# Substitutions at the interface of a nanobody with CysL

The target is CysL, a helix-turn-helix transcriptional regulator from Flavobacteriales; the sequence used here may cover only one domain. The site spans strands and loops bearing charged side chains, together with a partly hydrophobic helical surface.

Target sequence: MAALNESFKGSIRLGASTTVAQYVLPKHLALFKKKFPEIQSELKDGNTEHIENLLAESKIDLGIVEGQSKRQNIKYIPFTKDEIVLCTGINNPTIKKTEITLSELQKLPLVIREQGSGSLEVIVSALKNVNVKFSHLNIEMILESSKSIKSYLLHSNAFAFLSVHSIFKELKNNELKIIDIKDLSIERYFYFIIQQGGSNHLKELFLKFMNRDNFKL

Starting nanobody (VHH): QVQLVESGGGLVQAGGSLRLSCTASGRTFSKLSMAWFRQAPGKERDRVSAISHTGLLTWYHDSVKGRFTISRDNAKNTVYLQMNSLKPEDTAVYYCAASRRRYPESIEDYDYWGQGTQVTVSS

All structures and binding outcomes are computed, and none is measured. Numbering runs sequentially along each chain and follows no antibody scheme.

The starting binder engages the target through CDR2 (H53, T54, L56, L57) and CDR3 (R101, R102, Y103, E105). Each trial modifies the best design so far, called the incumbent, and is compared with it.

## Trial 1: E to D at position 105

Binder E105 rests against target T98. The predicted effect of shortening it is negligible, and the incumbent stays. D105 keeps the same contact, suggesting that either acid can serve here.

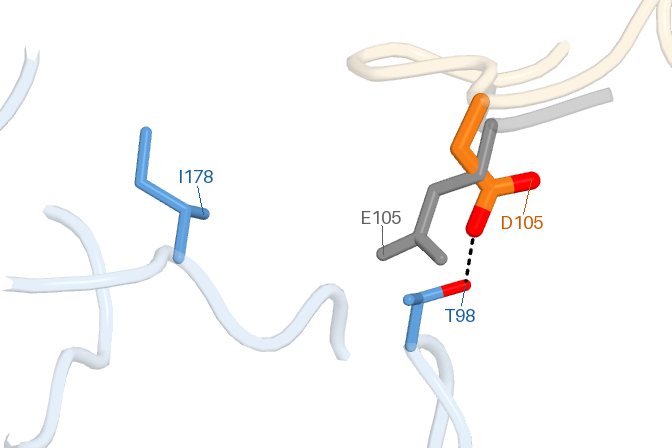
E to D at position 105, with the old side chain in gray, the new one in orange, and target T98 and I178 in blue. The close-ups each come from a single predicted structure, whose polar contacts are dashed; the description keeps to bonds found in a majority of the models.

## Trial 2: T to E at position 54

Binder T54 hydrogen-bonds to target E83 and touches target K81 and E187. Relative to the incumbent, glutamate makes the predicted interaction weaker and is dropped. E54 forms a salt bridge with target K81, but loses the hydrogen bond and approaches target E187. That loss and the repulsion between acids probably outweigh the new bridge.

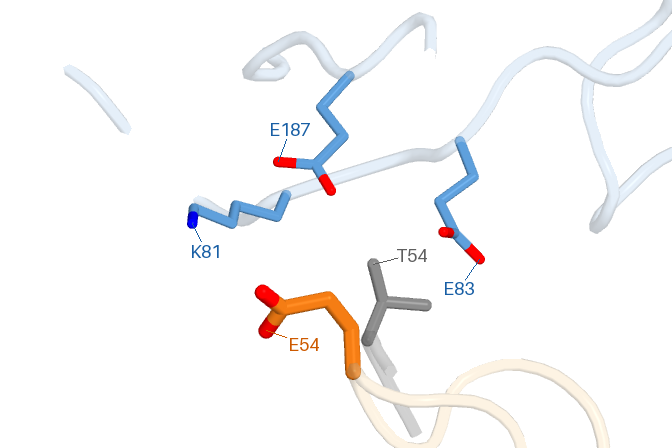
T to E at position 54, with target K81, E83 and E187.

## Trial 3: R to L at position 102

Binder R102 forms a salt bridge and a backbone hydrogen bond with target D180, bonds to the backbone of target L184 and touches target S185. When leucine is modeled, the stability of the complex is essentially unaffected, so arginine stays. L102 retains the backbone bond and the S185 contact, while binder H53 gains a hydrogen bond to target S185. This may offset the lost salt bridge.

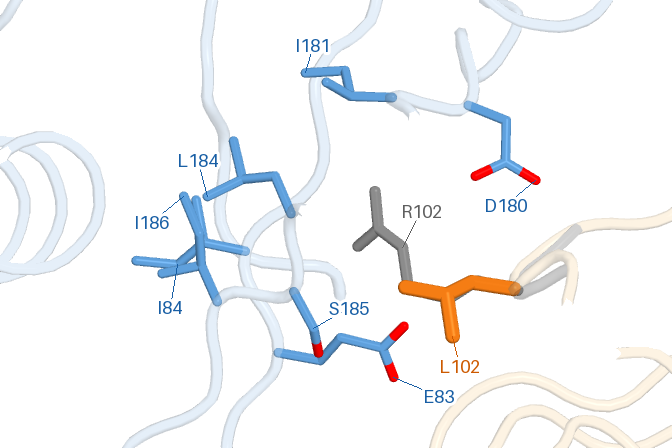
R to L at position 102, with target D180, L184 and S185.

## Trial 4: Y to M at position 103

Binder Y103 lies against target V85, I178 and D180, hydrogen-bonding to target E83 and, through its backbone, to D180. With methionine, binding is expected to hold steady, and the incumbent stands. M103 makes no lasting contact, but binder R102 picks up target E83 and I178, possibly covering for the missing ring.

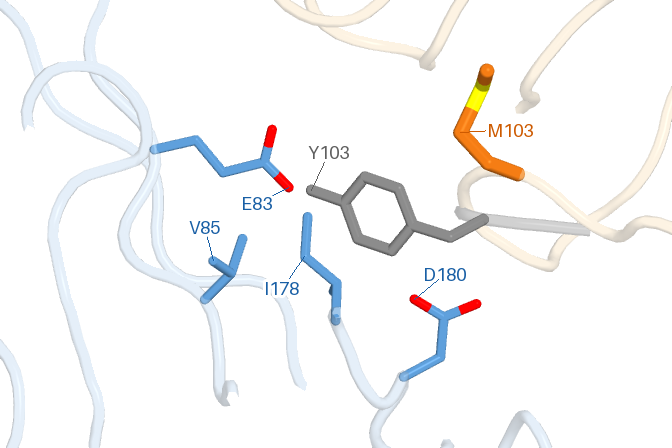
Y to M at position 103, with target E83, V85, I178 and D180.

## Trial 5: L to M at position 56

Binder L56 sits against target D82 and V164. Computationally, the methionine variant binds less well than the incumbent and is discarded. M56 keeps both contacts and also reaches target K81 and H165, so the contacts do not explain the decline.

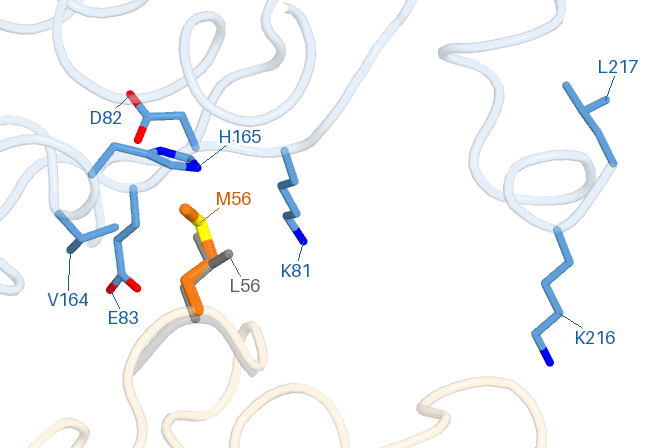
L to M at position 56, with target K81, D82, V164 and H165.

## Trial 6: H to K at position 53 and Y to F at position 103

Binder H53 hydrogen-bonds to target E187, while binder Y103 bonds to target E83 and lies against V85, I178 and D180. Predicted binding is impaired, and neither substitution is kept. K53 gains a salt bridge to target E187 and a hydrogen bond to target S185. F103, lacking the hydroxyl, retains only its backbone bond to target D180. The cost cannot be assigned to either change alone.

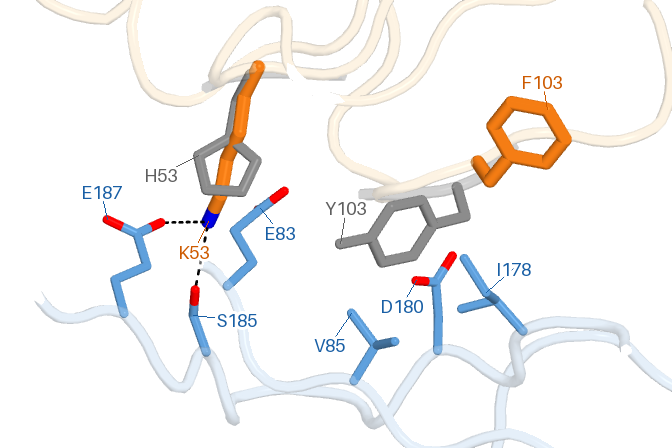
H to K at position 53 and Y to F at position 103, with target E83, D180, S185 and E187.

## Trial 7: R to S at position 102

Binder R102 pairs with target D180 and reaches target L184 and S185. Serine has almost no computed effect on binding and is not adopted. As with leucine, the backbone bond to D180 survives and binder H53 gains a bond to target S185. In this background, the arginine side chain appears dispensable.

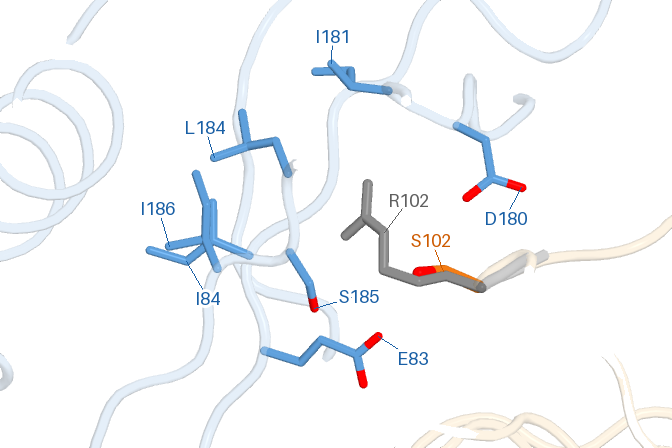
R to S at position 102, with target D180, L184 and S185.

## Trial 8: L to A at position 56 and Y to R at position 103

Binder L56 touches target D82 and V164, and binder Y103 contacts target E83, V85, I178 and D180. Together the substitutions make the predicted interaction far weaker, and both are dropped. No reliable binding arrangement emerges. Trimming one hydrophobic side chain while placing a charge near nonpolar target residues could unsettle both loops, but the effects are not separated.

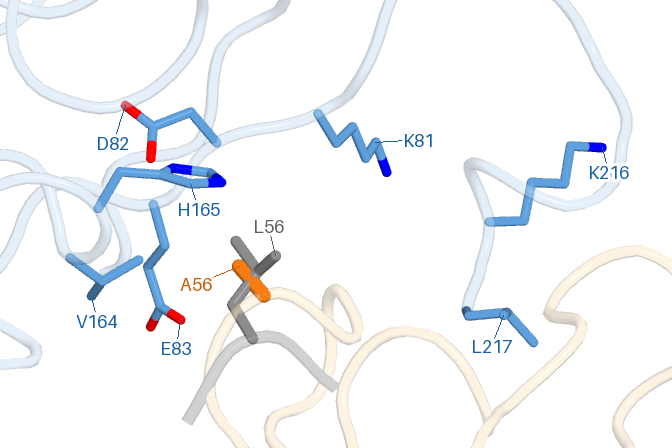
L to A at position 56, with target D82 and V164.

## Trial 9: T to K at position 54

Binder T54 bonds to target E83 beside target K81 and E187. When lysine is modeled, the complex is greatly destabilized, so threonine stays. The binder cannot be placed with confidence. Since glutamate also does harm, this spot among mixed charges may disfavor long charged side chains of either sign.

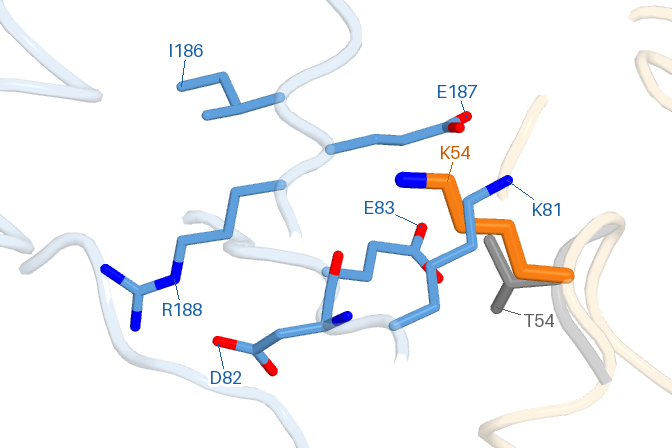
T to K at position 54, with the variant laid onto the earlier design's pose near target K81, E83 and E187.

## Trial 10: L to W at position 56 and E to D at position 105

Binder L56 contacts target D82 and V164, and binder E105 contacts target T98. With both substitutions, binding is expected to remain about level, leaving the incumbent in place. The binder docks differently, however. W56 meets target K81, E187, R188 and Y189 and bonds to the backbone of D82, while D105 pairs with target K172. The tie therefore says little about whether tryptophan fits the original arrangement.

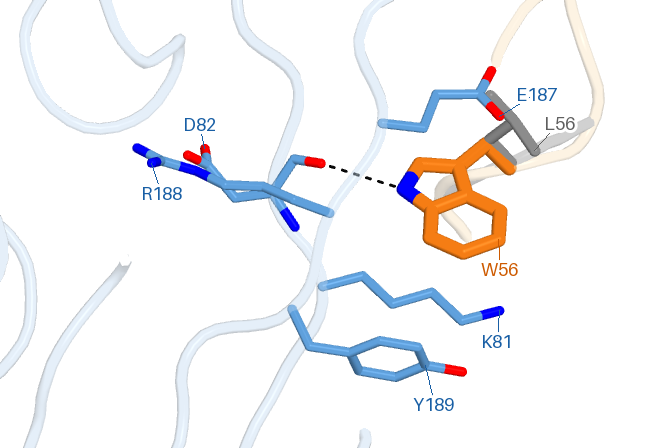
L to W at position 56, with the old binder laid onto the new pose near target K81, D82, E187, R188 and Y189.

## Trial 11: R to Q at position 101

Binder R101 hydrogen-bonds to the side chain and backbone of target T98 and touches target E99. Computationally, the glutamine variant binds less favorably than the incumbent and is set aside. Q101 keeps only the bond to the T98 side chain, and binder Y103 loses its backbone bond to target D180. Arginine's reach and multiple donors may help hold CDR3 in position.

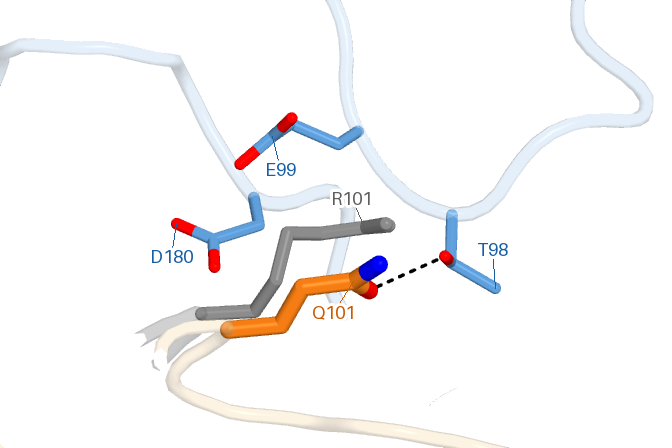
R to Q at position 101, with target T98, E99 and D180.

## Trial 12: T to N at position 54

Binder T54 touches target K81 and E187 and bonds to target E83. Predicted binding is improved, and the asparagine variant becomes the incumbent. N54 keeps the hydrogen bond without leaning on K81 or E187, and binder R102 gains a salt bridge to target E83. That bridge also appears in poorer variants, so it is not a sufficient explanation. A compact, neutral donor probably suits these mixed charges.

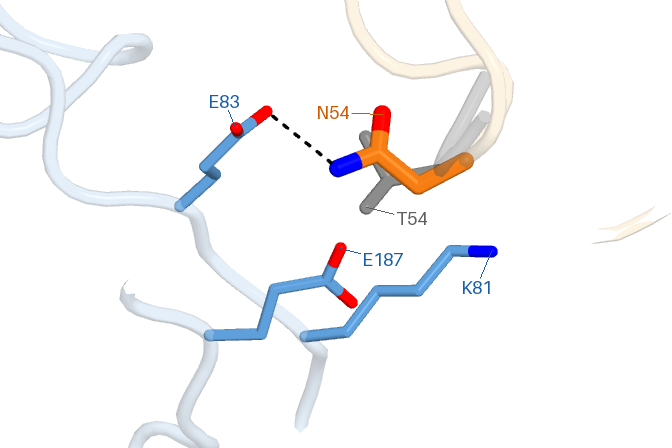
T to N at position 54, with target K81, E83 and E187.

## Trial 13: L to N at position 57

Binder L57 nestles against target V164, F168 and L171 on the helical surface. The predicted effect of asparagine is strongly unfavorable, and leucine is retained. Modeling finds no dependable placement for the variant. The two side chains are similar in size, so the likely problem is a polar amide facing a hydrophobic patch.

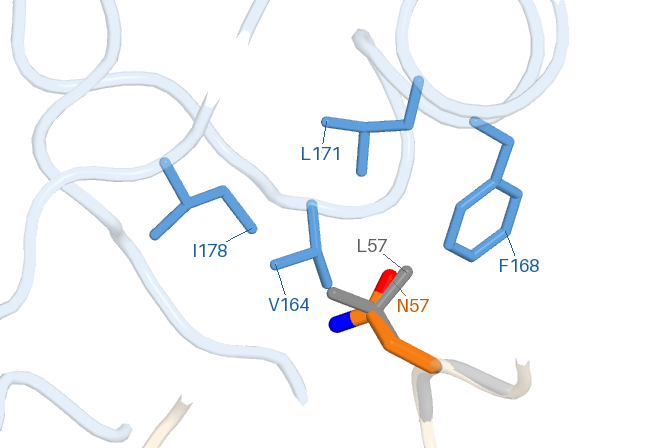
L to N at position 57, with the variant laid onto the earlier design's pose near target V164, F168 and L171.

## Trial 14: Y to W at position 103

In the incumbent, Y103 lies against target E83, V85, I178 and D180, with hydrogen bonds to both acids. Tryptophan makes the predicted interaction stronger and is carried forward with N54. W103 gives up those bonds and settles against target L171 and I178. Binder R101 trades a bond to target T98 for one to the I178 backbone, and binder R102 releases target L184 and meets I178. The larger ring plausibly suits this nonpolar surface, though the rearranged neighbors may also contribute.

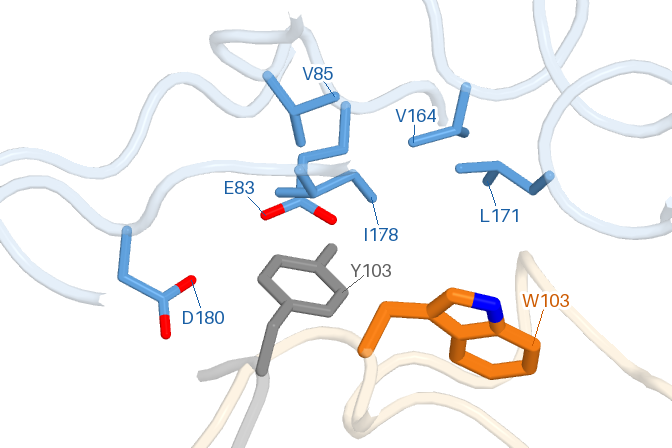
Y to W at position 103, with target E83, V85, L171, I178 and D180.

## Trial 15: G to D at position 55

Binder G55 only grazes target K216. When aspartate is modeled, the complex is about as stable as before, so glycine stays. D55 forms a salt bridge with K216, but the cost of stripping water from the charges, or of losing glycine's flexibility, may cancel the benefit.

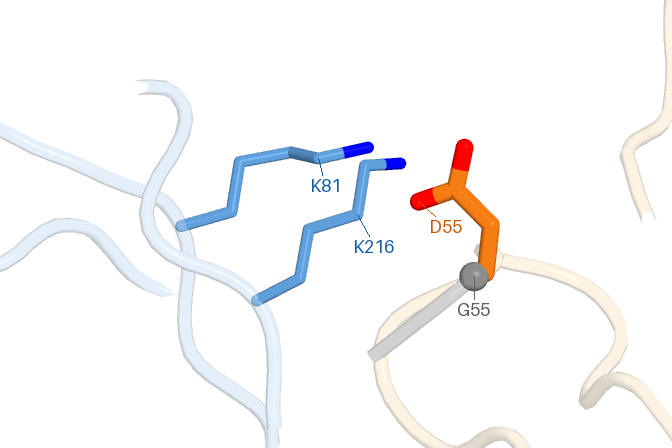
G to D at position 55, with target K81 and K216.

## Trial 16: T to I at position 58 and W to D at position 59

Binder T58 makes marginal contact with target F168 and L217, and binder W59 rests on target K172. With both substitutions, tighter binding is expected, and the pair joins the incumbent. I58 merely brushes F168, whereas D59 keeps the K172 contact and adds a salt bridge. In the binder framework, D62 and the backbone of Y60 also engage that lysine, and binder E105 reaches target I90. The polar network around K172 is a plausible cause, although neither substitution is tested alone.

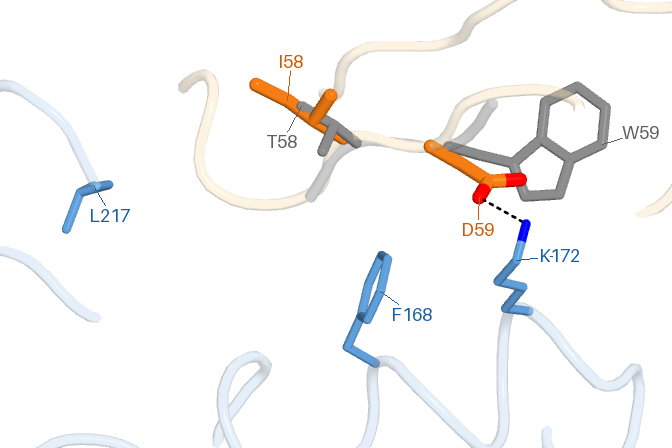
T to I at position 58 and W to D at position 59, with target F168, K172 and L217.

## Trial 17: R to N at position 102

Binder R102 now forms salt bridges with target E83 and D180 and lies against target I178. Computationally, the asparagine variant binds far less well than the incumbent and is rejected. N102 hydrogen-bonds to E83 and keeps the backbone bond to D180, but loses the salt bridges and packing. Leucine and serine are tolerated in the starting design, so arginine may matter more once binder Y103 no longer bonds to E83. A penalty specific to asparagine is also possible.

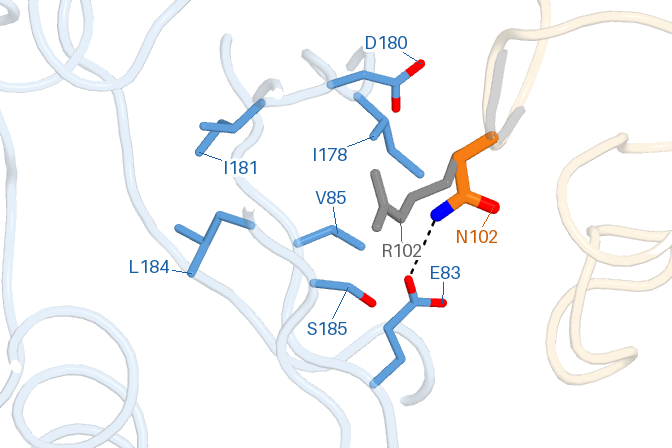
R to N at position 102, with target E83, I178 and D180.

## The final design

The best design is the incumbent from trial 16. It carries T to N at position 54, T to I at position 58, W to D at position 59 and Y to W at position 103. Its predicted binding is far better than that of the starting design, and its interface is modeled with confidence.

Final sequence: QVQLVESGGGLVQAGGSLRLSCTASGRTFSKLSMAWFRQAPGKERDRVSAISHNGLLIDYHDSVKGRFTISRDNAKNTVYLQMNSLKPEDTAVYYCAASRRRWPESIEDYDYWGQGTQVTVSS

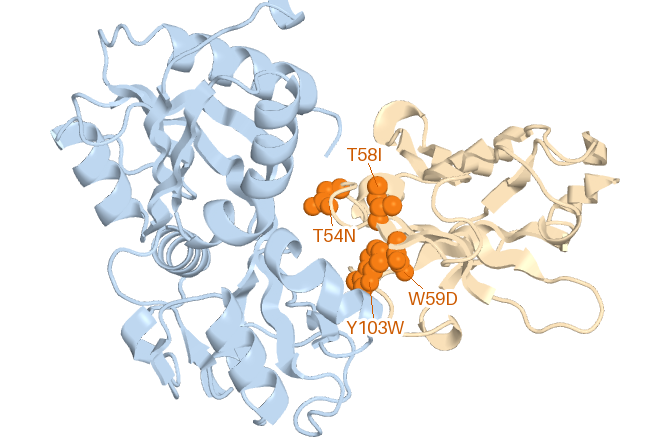
The whole final complex, with the target in pale blue, the binder in pale orange and side chains that differ from the start as orange spheres.

## What this target wants from a binder

In CDR2, the predictions favor a compact, neutral donor at position 54 for target E83, with asparagine the best of those tried. They favor leucines at 56 and 57 against target V164 and its neighbors. They also favor the binder pair I58 and D59, in which the acid joins framework Y60 and D62 around target K172.

In CDR3, they favor arginine at 101 near target T98 and I178, and tryptophan at 103 against target L171. In that setting, arginine is preferred at 102, where it spans target E83 and D180.

The predictions argue against long charged side chains at 54, methionine at 56, a polar residue at 57, and shorter amides in place of the arginines at 101 and 102. Added contacts or salt bridges do not by themselves ensure better predicted binding, and a position that tolerates change in one background should be rechecked after its neighbors change.